User: Which surface of the target, a DUF4936 domain-containing protein from unclassified Burkholderiales, does this minibinder cover?
Target: MFIYFRLTGSRATEALQRLGAMQADLRARHPGLTARLLARTDSQDSTEPTWMEVYEHAHGLSEAFLADLRAAVQALPAGLIGPRHTESFAEFRLPTGHAT
Starting binder: MEEEEEESEEEELRRFRERMENVFMRILDRAFDEYERAGGEEGEEELRFIPRVIAREMSMMSRDLRAFLERFREYEDEDELEEAIERLIEEERS

Here is the predicted structure of the unmutated complex.
């Protein structure tokens, strides 16, 4: 699951701290979860940087995880990050290989 | 010897992944700029299509980093890699 968004550059330090803590908590609650936060390496001077959250699990992302993620995001300060856009793939299920 | 082998292989793969991730994020960032600048249907199309292709390629890279490196072995510059990914995106656009 890949989630991308923009944020105000002046809030990037706070956003990194809060999203980092959020992902650490999610990893602790969901054994085997991969949770990463990506940005351009040269975005230090950006007034509106683009970040991406990456969530992966070998068995697929559970509904319990998705509920925890939603709740954690809703607990973030208003306006900390911009609208989040989600891309999910069924390749772990191999839709063409496992289609009924 | 083991440190050199480990650094050579693991470090090469790690460096490649970091370079590719930076390339993907640069393209994604440009798509956002395109959407904001265009302000219309073209911008919305780019913000829908490009991130979907990027996320698919990142998923493929995550599953088999060495195979992904082999696909792009001939490109050693981030600018060349970016051009290669942009060509892939255009090819997918049909």
């Amino acid at each position: 699951m890949f989630i991308y968004f923009r944020l105000t550059g002046s809030r990037a330090t706070e956003a990194l701290q809060r999203l980092g803590a959020m992902q650490a908590d999610l990893r602790a609650r969901h054994p085997g979860l991969t949770a990463r936060l990506l940005a351009r390496t040269d975005s230090q001077d950006s007034t509106e940087p683009t970040w991406m959250e990456v969530y992966e699990h070998a068995h697929g992302l559970s509904e319990a995880f998705l509920a925890d993620l939603r709740a954690a995001v809703q607990a973030l300060p208003a306006g900390l990050i911009g609208p989040r856009h989600t891309e999910s793939f069924a390749e772990f299920r191999l839709p063409t290989g496992h289609a009924t | 010897m083991e440190e050199e082998e480990e650094e050579s292989e693991e470090e090469e793969l790690r460096r490649f992944r970091e370079r590719m991730e930076n390339v993907f994020m640069r393209i994604l960032d440009r798509a956002f700029d395109e959407y904001e600048r265009a302000g219309g249907e073209e911008g919305e199309e780019e913000l829908r299509f490009i991130p979907r292709v990027i996320a698919r390629e990142m998923s493929m890279m995550s599953r088999d980093l060495r195979a992904f490196l082999e696909r792009f072995r001939e490109y050693e510059d981030e600018d060349e890699l970016e051009e290669a990914i942009e060509r892939l995106i255009e090819e997918e656009r049909s």

Model: Two binder helices lie across a face of strands and adjoining loops. It offers aromatic rings (Phe2, Tyr4, Phe89), aliphatic side chains (Leu38, Met52) and charges (Arg6, Arg36, Arg40, Glu56, Glu87). Every structure and change in binding here is computed, not measured. Each round tests binder replacements against the parent, the best design so far.

User: Take E21W, R26K and L28S, in helix 1. Binder Glu21 pairs with target Arg36 and touches Leu38, while binder Arg26 meets target Arg40, and binder Leu28 meets target Tyr4 and Thr50. Would this variant outcompete the parent?

Model: No, it plausibly loses by a wide margin, with no reliable pose predicted. Removing a salt bridge and a hydrophobic anchor together may be too costly.

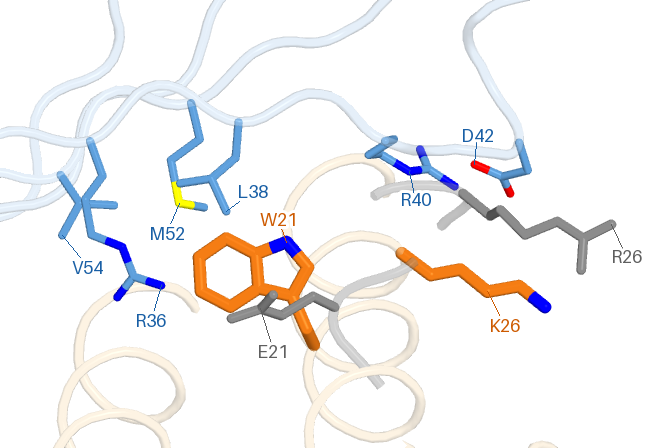
E21W and R26K near target Arg36, Leu38 and Arg40, with old side chains gray, new ones orange and target residues blue. Each close-up shows one of several predicted models, with close polar atoms joined by dashes; the text goes by what most predictions agree on, which may be fewer bonds.

User: Binder Arg52, in helix 2, forms a salt bridge with target Glu87 and rests on Phe89. R52W: keep or toss?

Model: Either; predicted binding is about level, so the parent stays. The tryptophan touches only target Glu87, suggesting the charge pair is dispensable.

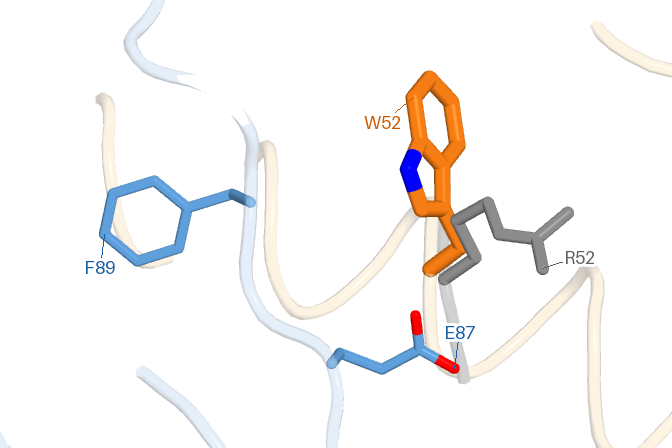
R52W beside target Glu87 and Phe89.

User: Binder Arg17 sits near target Arg36, binder Ser59 touches target Phe2, and binder Ser62 hydrogen-bonds to target Glu56. Would ordering R17M, S59A and S62L give me a better binder?

Model: No, a much worse one is predicted, without a trustworthy pose. Leucine cannot hydrogen-bond to target Glu56, which may contribute.

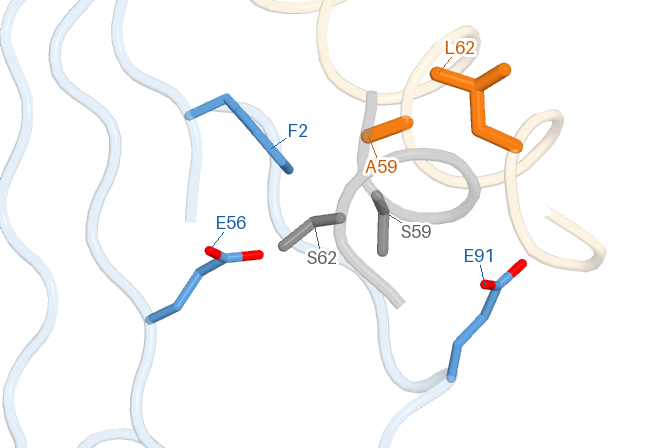
S59A and S62L laid onto the parent's pose, near target Phe2 and Glu56.

User: Binder Asn22 hydrogen-bonds to target Thr41, binder Met25 nestles among target Leu38, Ala39, Arg40, Thr50, Trp51 and Met52, and binder Arg63 has no lasting contact. If built, would N22Q, M25V and R63Y beat the parent?

Model: Probably not; it would fall short. The glutamine still bonds to the target backbone, but the valine reaches only Arg40 and Met52, probably underfilling that site.

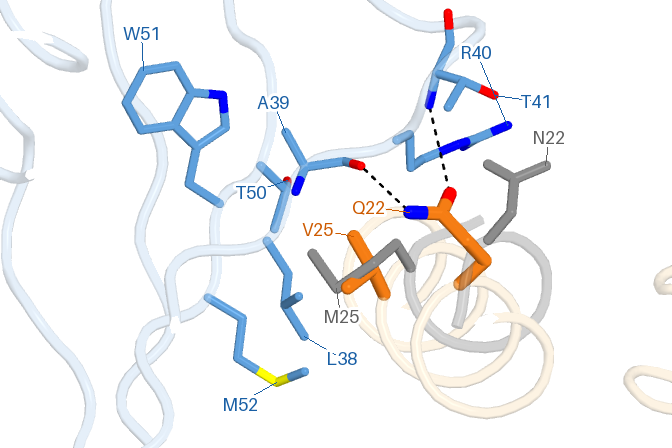
M25V and N22Q near target Ala39, Arg40, Thr41 and Met52.

User: What are E21M, N22H and R52K likely to do to binding? The old residues make polar links to target Arg36, Thr41 and Glu87, respectively.

Model: Likely diminish it sharply. All those links disappear, and the new side chains only graze the target. Since the Glu87 pair looked dispensable, I suspect the helix 1 losses.

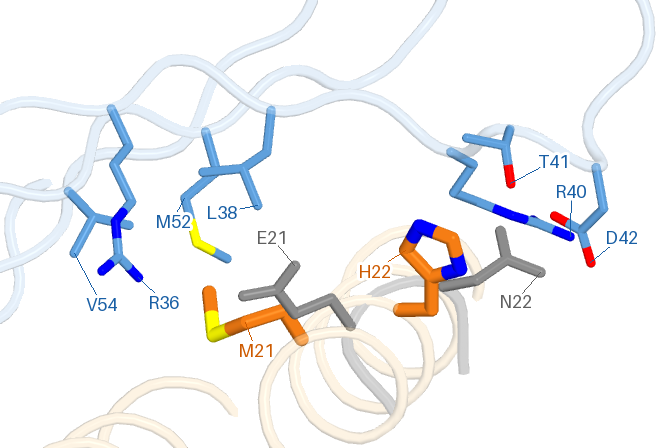
N22H and E21M near target Arg36, Leu38 and Thr41.

User: In helix 2, binder Pro51, Arg56 and Ser59 touch target Tyr4, Phe89 and Phe2, respectively. Would P51G, R56L and S59I outcompete the parent?

Model: No, the variant plausibly loses badly. No dependable pose emerges, so contacts cannot identify the cause.

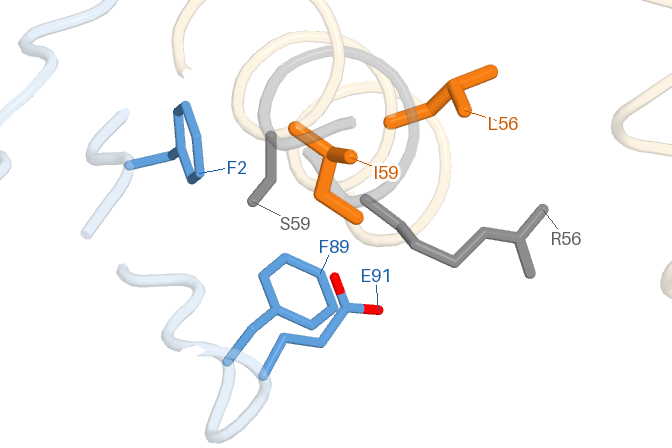
S59I and R56L laid onto the parent's pose, near target Phe2 and Phe89.

User: E18R, P51G and S62R: keep or toss? Binder Glu18 has no stable contact, binder Pro51 rests on target Tyr4, and binder Ser62 bonds to target Glu56.

Model: Keep; predicted binding improves, and this becomes the parent. Binder Arg62 forms a salt bridge with target Glu56 and lies against Phe2 and Val54. Binder Gly51 skims target Tyr4 and Glu87, Arg18 makes no lasting contact, and binder Leu47 loses its backbone bond to Tyr4. The longer reach at 62 may help, but no replacement is isolated.

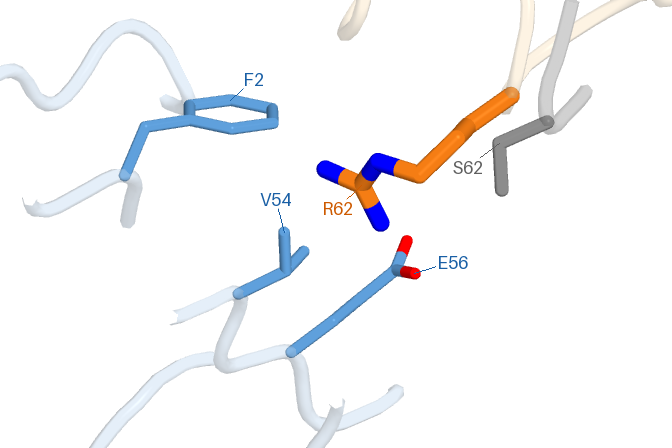
S62R beside target Phe2, Val54 and Glu56.

User: Binder Met25 fills the site between target Leu38, Trp51 and Met52. Would ordering M25W give me a better binder?

Model: No, the prediction is far worse. Tryptophan bonds to the backbone of target Thr50 but leaves Leu38, Trp51 and Met52, and nearby binder contacts loosen. With the valine result, this suggests the site suits a long, flexible side chain.

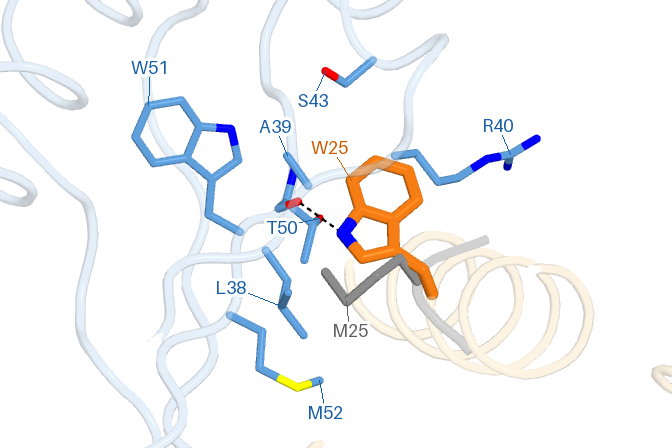
M25W among target Leu38, Thr50, Trp51 and Met52.

User: Binder Arg26, Arg56 and Arg63 touch target Arg40, Phe89 and, faintly, Ala90, respectively. If built, would R26L, R56Y and R63H beat the parent?

Model: Probably not; they'd be even, so the parent stays. The leucine and tyrosine keep the same partners, and the histidine has none. Positive charge seems unnecessary here.

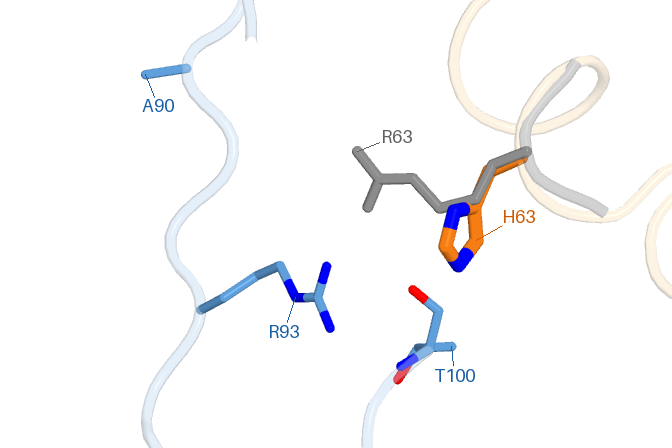
R63H near target Ala90 and Arg93.

User: Binder Glu7 lies in a loop, without steady target contact. What is E7L likely to do to binding?

Model: Likely nothing, so it is not adopted. The leucine also stays clear of the target.

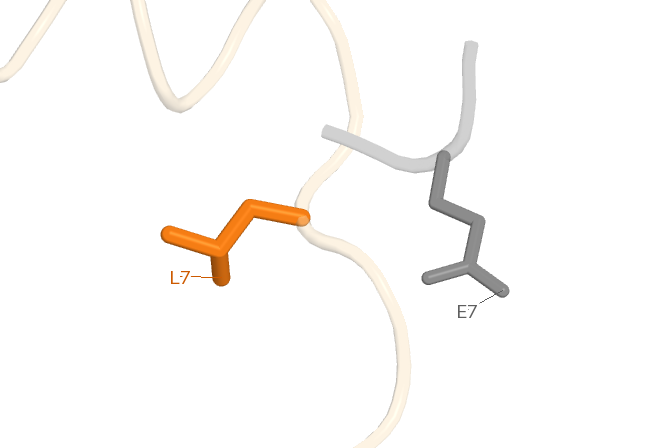
E7L with the old binder laid onto the new pose and no target residue close enough to draw.

User: Binder Glu36 pairs with target Arg6, binder Ala55 touches target Phe2, Glu87 and Phe89, and binder Ser59 touches Phe2. Would E36H, A55Y and S59V outcompete the parent?

Model: Plausibly not; they look evenly matched, and the parent stays. The tyrosine reaches target Ser88 and Phe92 and bonds to the Phe89 backbone. However, the histidine gives up the salt bridge and the valine loses contact, so gains and losses may cancel.

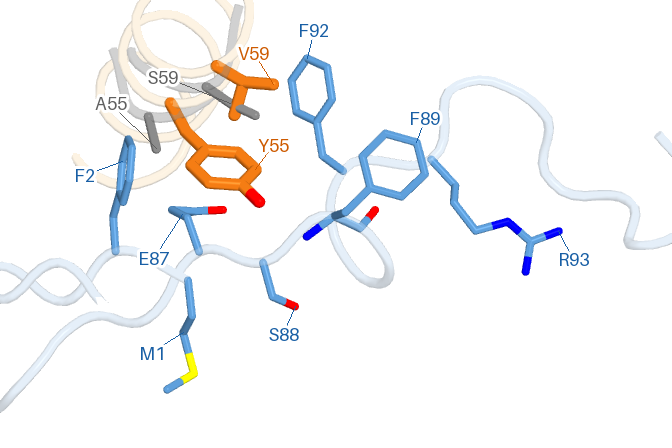
A55Y and S59V near target Phe2, Ser88, Phe89 and Phe92.

User: Binder Gly51 just brushes target Tyr4 and Glu87. G51K: keep or toss?

Model: Toss; predicted binding worsens greatly. Lysine gains a salt bridge with target Glu87, but the pose shifts, weakening contacts on both binder helices. There may be too little room for a long side chain.

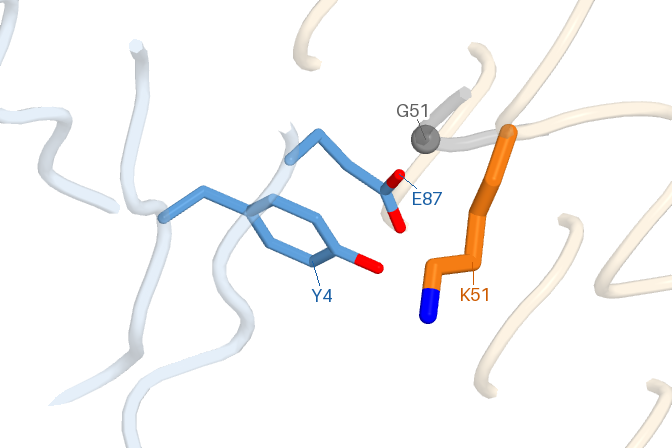
G51K beside target Tyr4 and Glu87.

User: Binder Phe32 lies on target Tyr4, Phe5, Arg6, Thr50 and His85. Binder Gly51 skims target Tyr4 and Glu87, and binder Arg56 meets target Phe89. Would ordering F32Q, G51V and R56L give me a better binder?

Model: No, a far worse one is expected. Glutamine bonds to target Thr50 but loses Phe5 and His85. Valine presses on Tyr4 and Glu87 as its binder neighbors lose Glu87, while leucine keeps Phe89. The missing ring and crowding at 51 are both plausible causes.

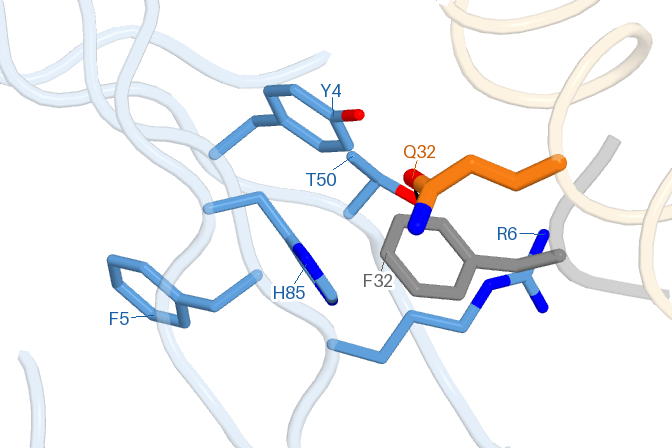
F32Q among target Tyr4, Phe5, Arg6, Thr50 and His85.

User: Binder Glu74 is a loop residue with no regular target partner. If built, would E74R beat the parent?

Model: Probably not; they'd be even, and the parent stays. Arginine finds no partner either, so the charge reversal presumably goes unfelt.

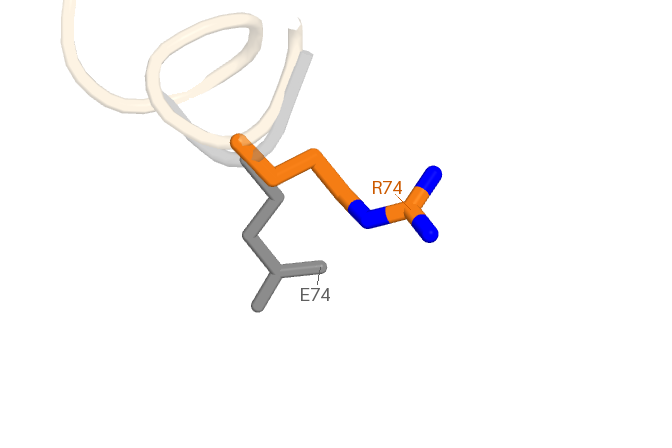
E74R, with no target residue close enough to draw.

User: Binder Arg62 pairs with target Glu56 and touches Phe2 and Val54. What is R62Q likely to do to binding?

Model: Likely enhance it, making this the new parent. Glutamine still lies against target Phe2 and Glu56, without the salt bridge or Val54. The contacts don't explain the gain, though a medium-sized polar side chain may fit more easily.

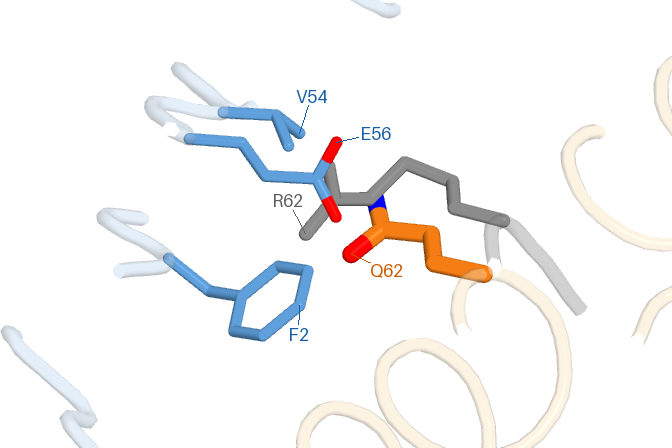
R62Q beside target Phe2, Val54 and Glu56.

User: Binder Arg17 is near target Arg36, binder Glu21 pairs with that arginine and touches Leu38, and binder Gly51 grazes target Tyr4 and Glu87. Would R17E, E21V and G51N outcompete the parent?

Model: No, the variant plausibly loses heavily, with no credible pose. Removing the acid at 21 and enlarging 51 both echo earlier losses, though their effects cannot be separated here.

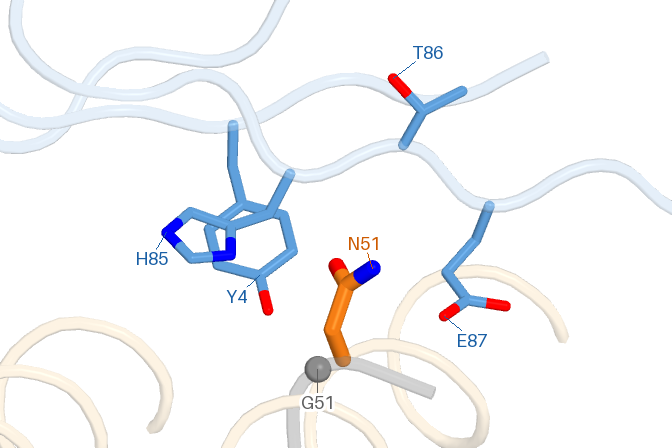
G51N near target Tyr4, His85 and Glu87.

User: Which design is best overall?

Model: The one carrying E18R, P51G and S62Q, predicted to bind far better than the start.
Final binder: MEEEEEESEEEELRRFRRRMENVFMRILDRAFDEYERAGGEEGEEELRFIGRVIAREMSMMQRDLRAFLERFREYEDEDELEEAIERLIEEERS

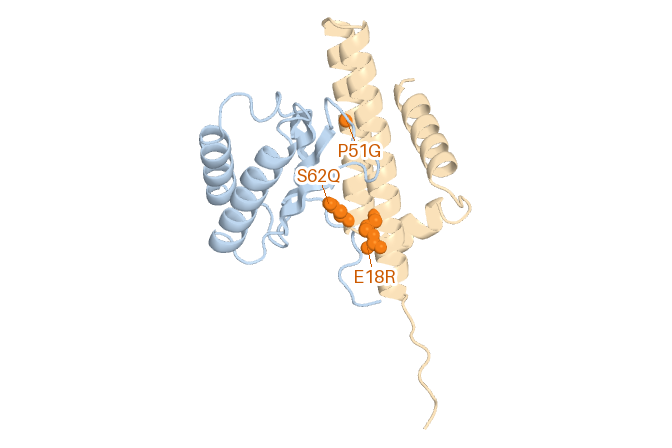
The final complex, with the target pale blue, the binder pale orange and side chains that differ from the start as orange spheres.

User: What does this target want from a binder?

Model: On binder helix 1, the predictions favor flexible Met25 against target Leu38, Trp51 and Met52. They also support an acid at 21 for target Arg36, a hydrogen-bonding amide at 22 for Thr41, hydrophobic Leu28 on Tyr4 and aromatic Phe32 beside it, although these were only replaced in combinations. Binder Asp29 and Asp33 pair with target Arg6, and Met58 covers Phe2 and Met52, but all three are untested.

On helix 2, the predictions favor glycine at 51 and glutamine at 62, against target Phe2 and Glu56. Binder positions 26, 52 and 56 tolerate some uncharged substitutes, and loop positions 7 and 74 seem indifferent. The results argue against bulk at 51, a large ring or short branched side chain at 25, and assuming that an extra salt bridge will strengthen binding.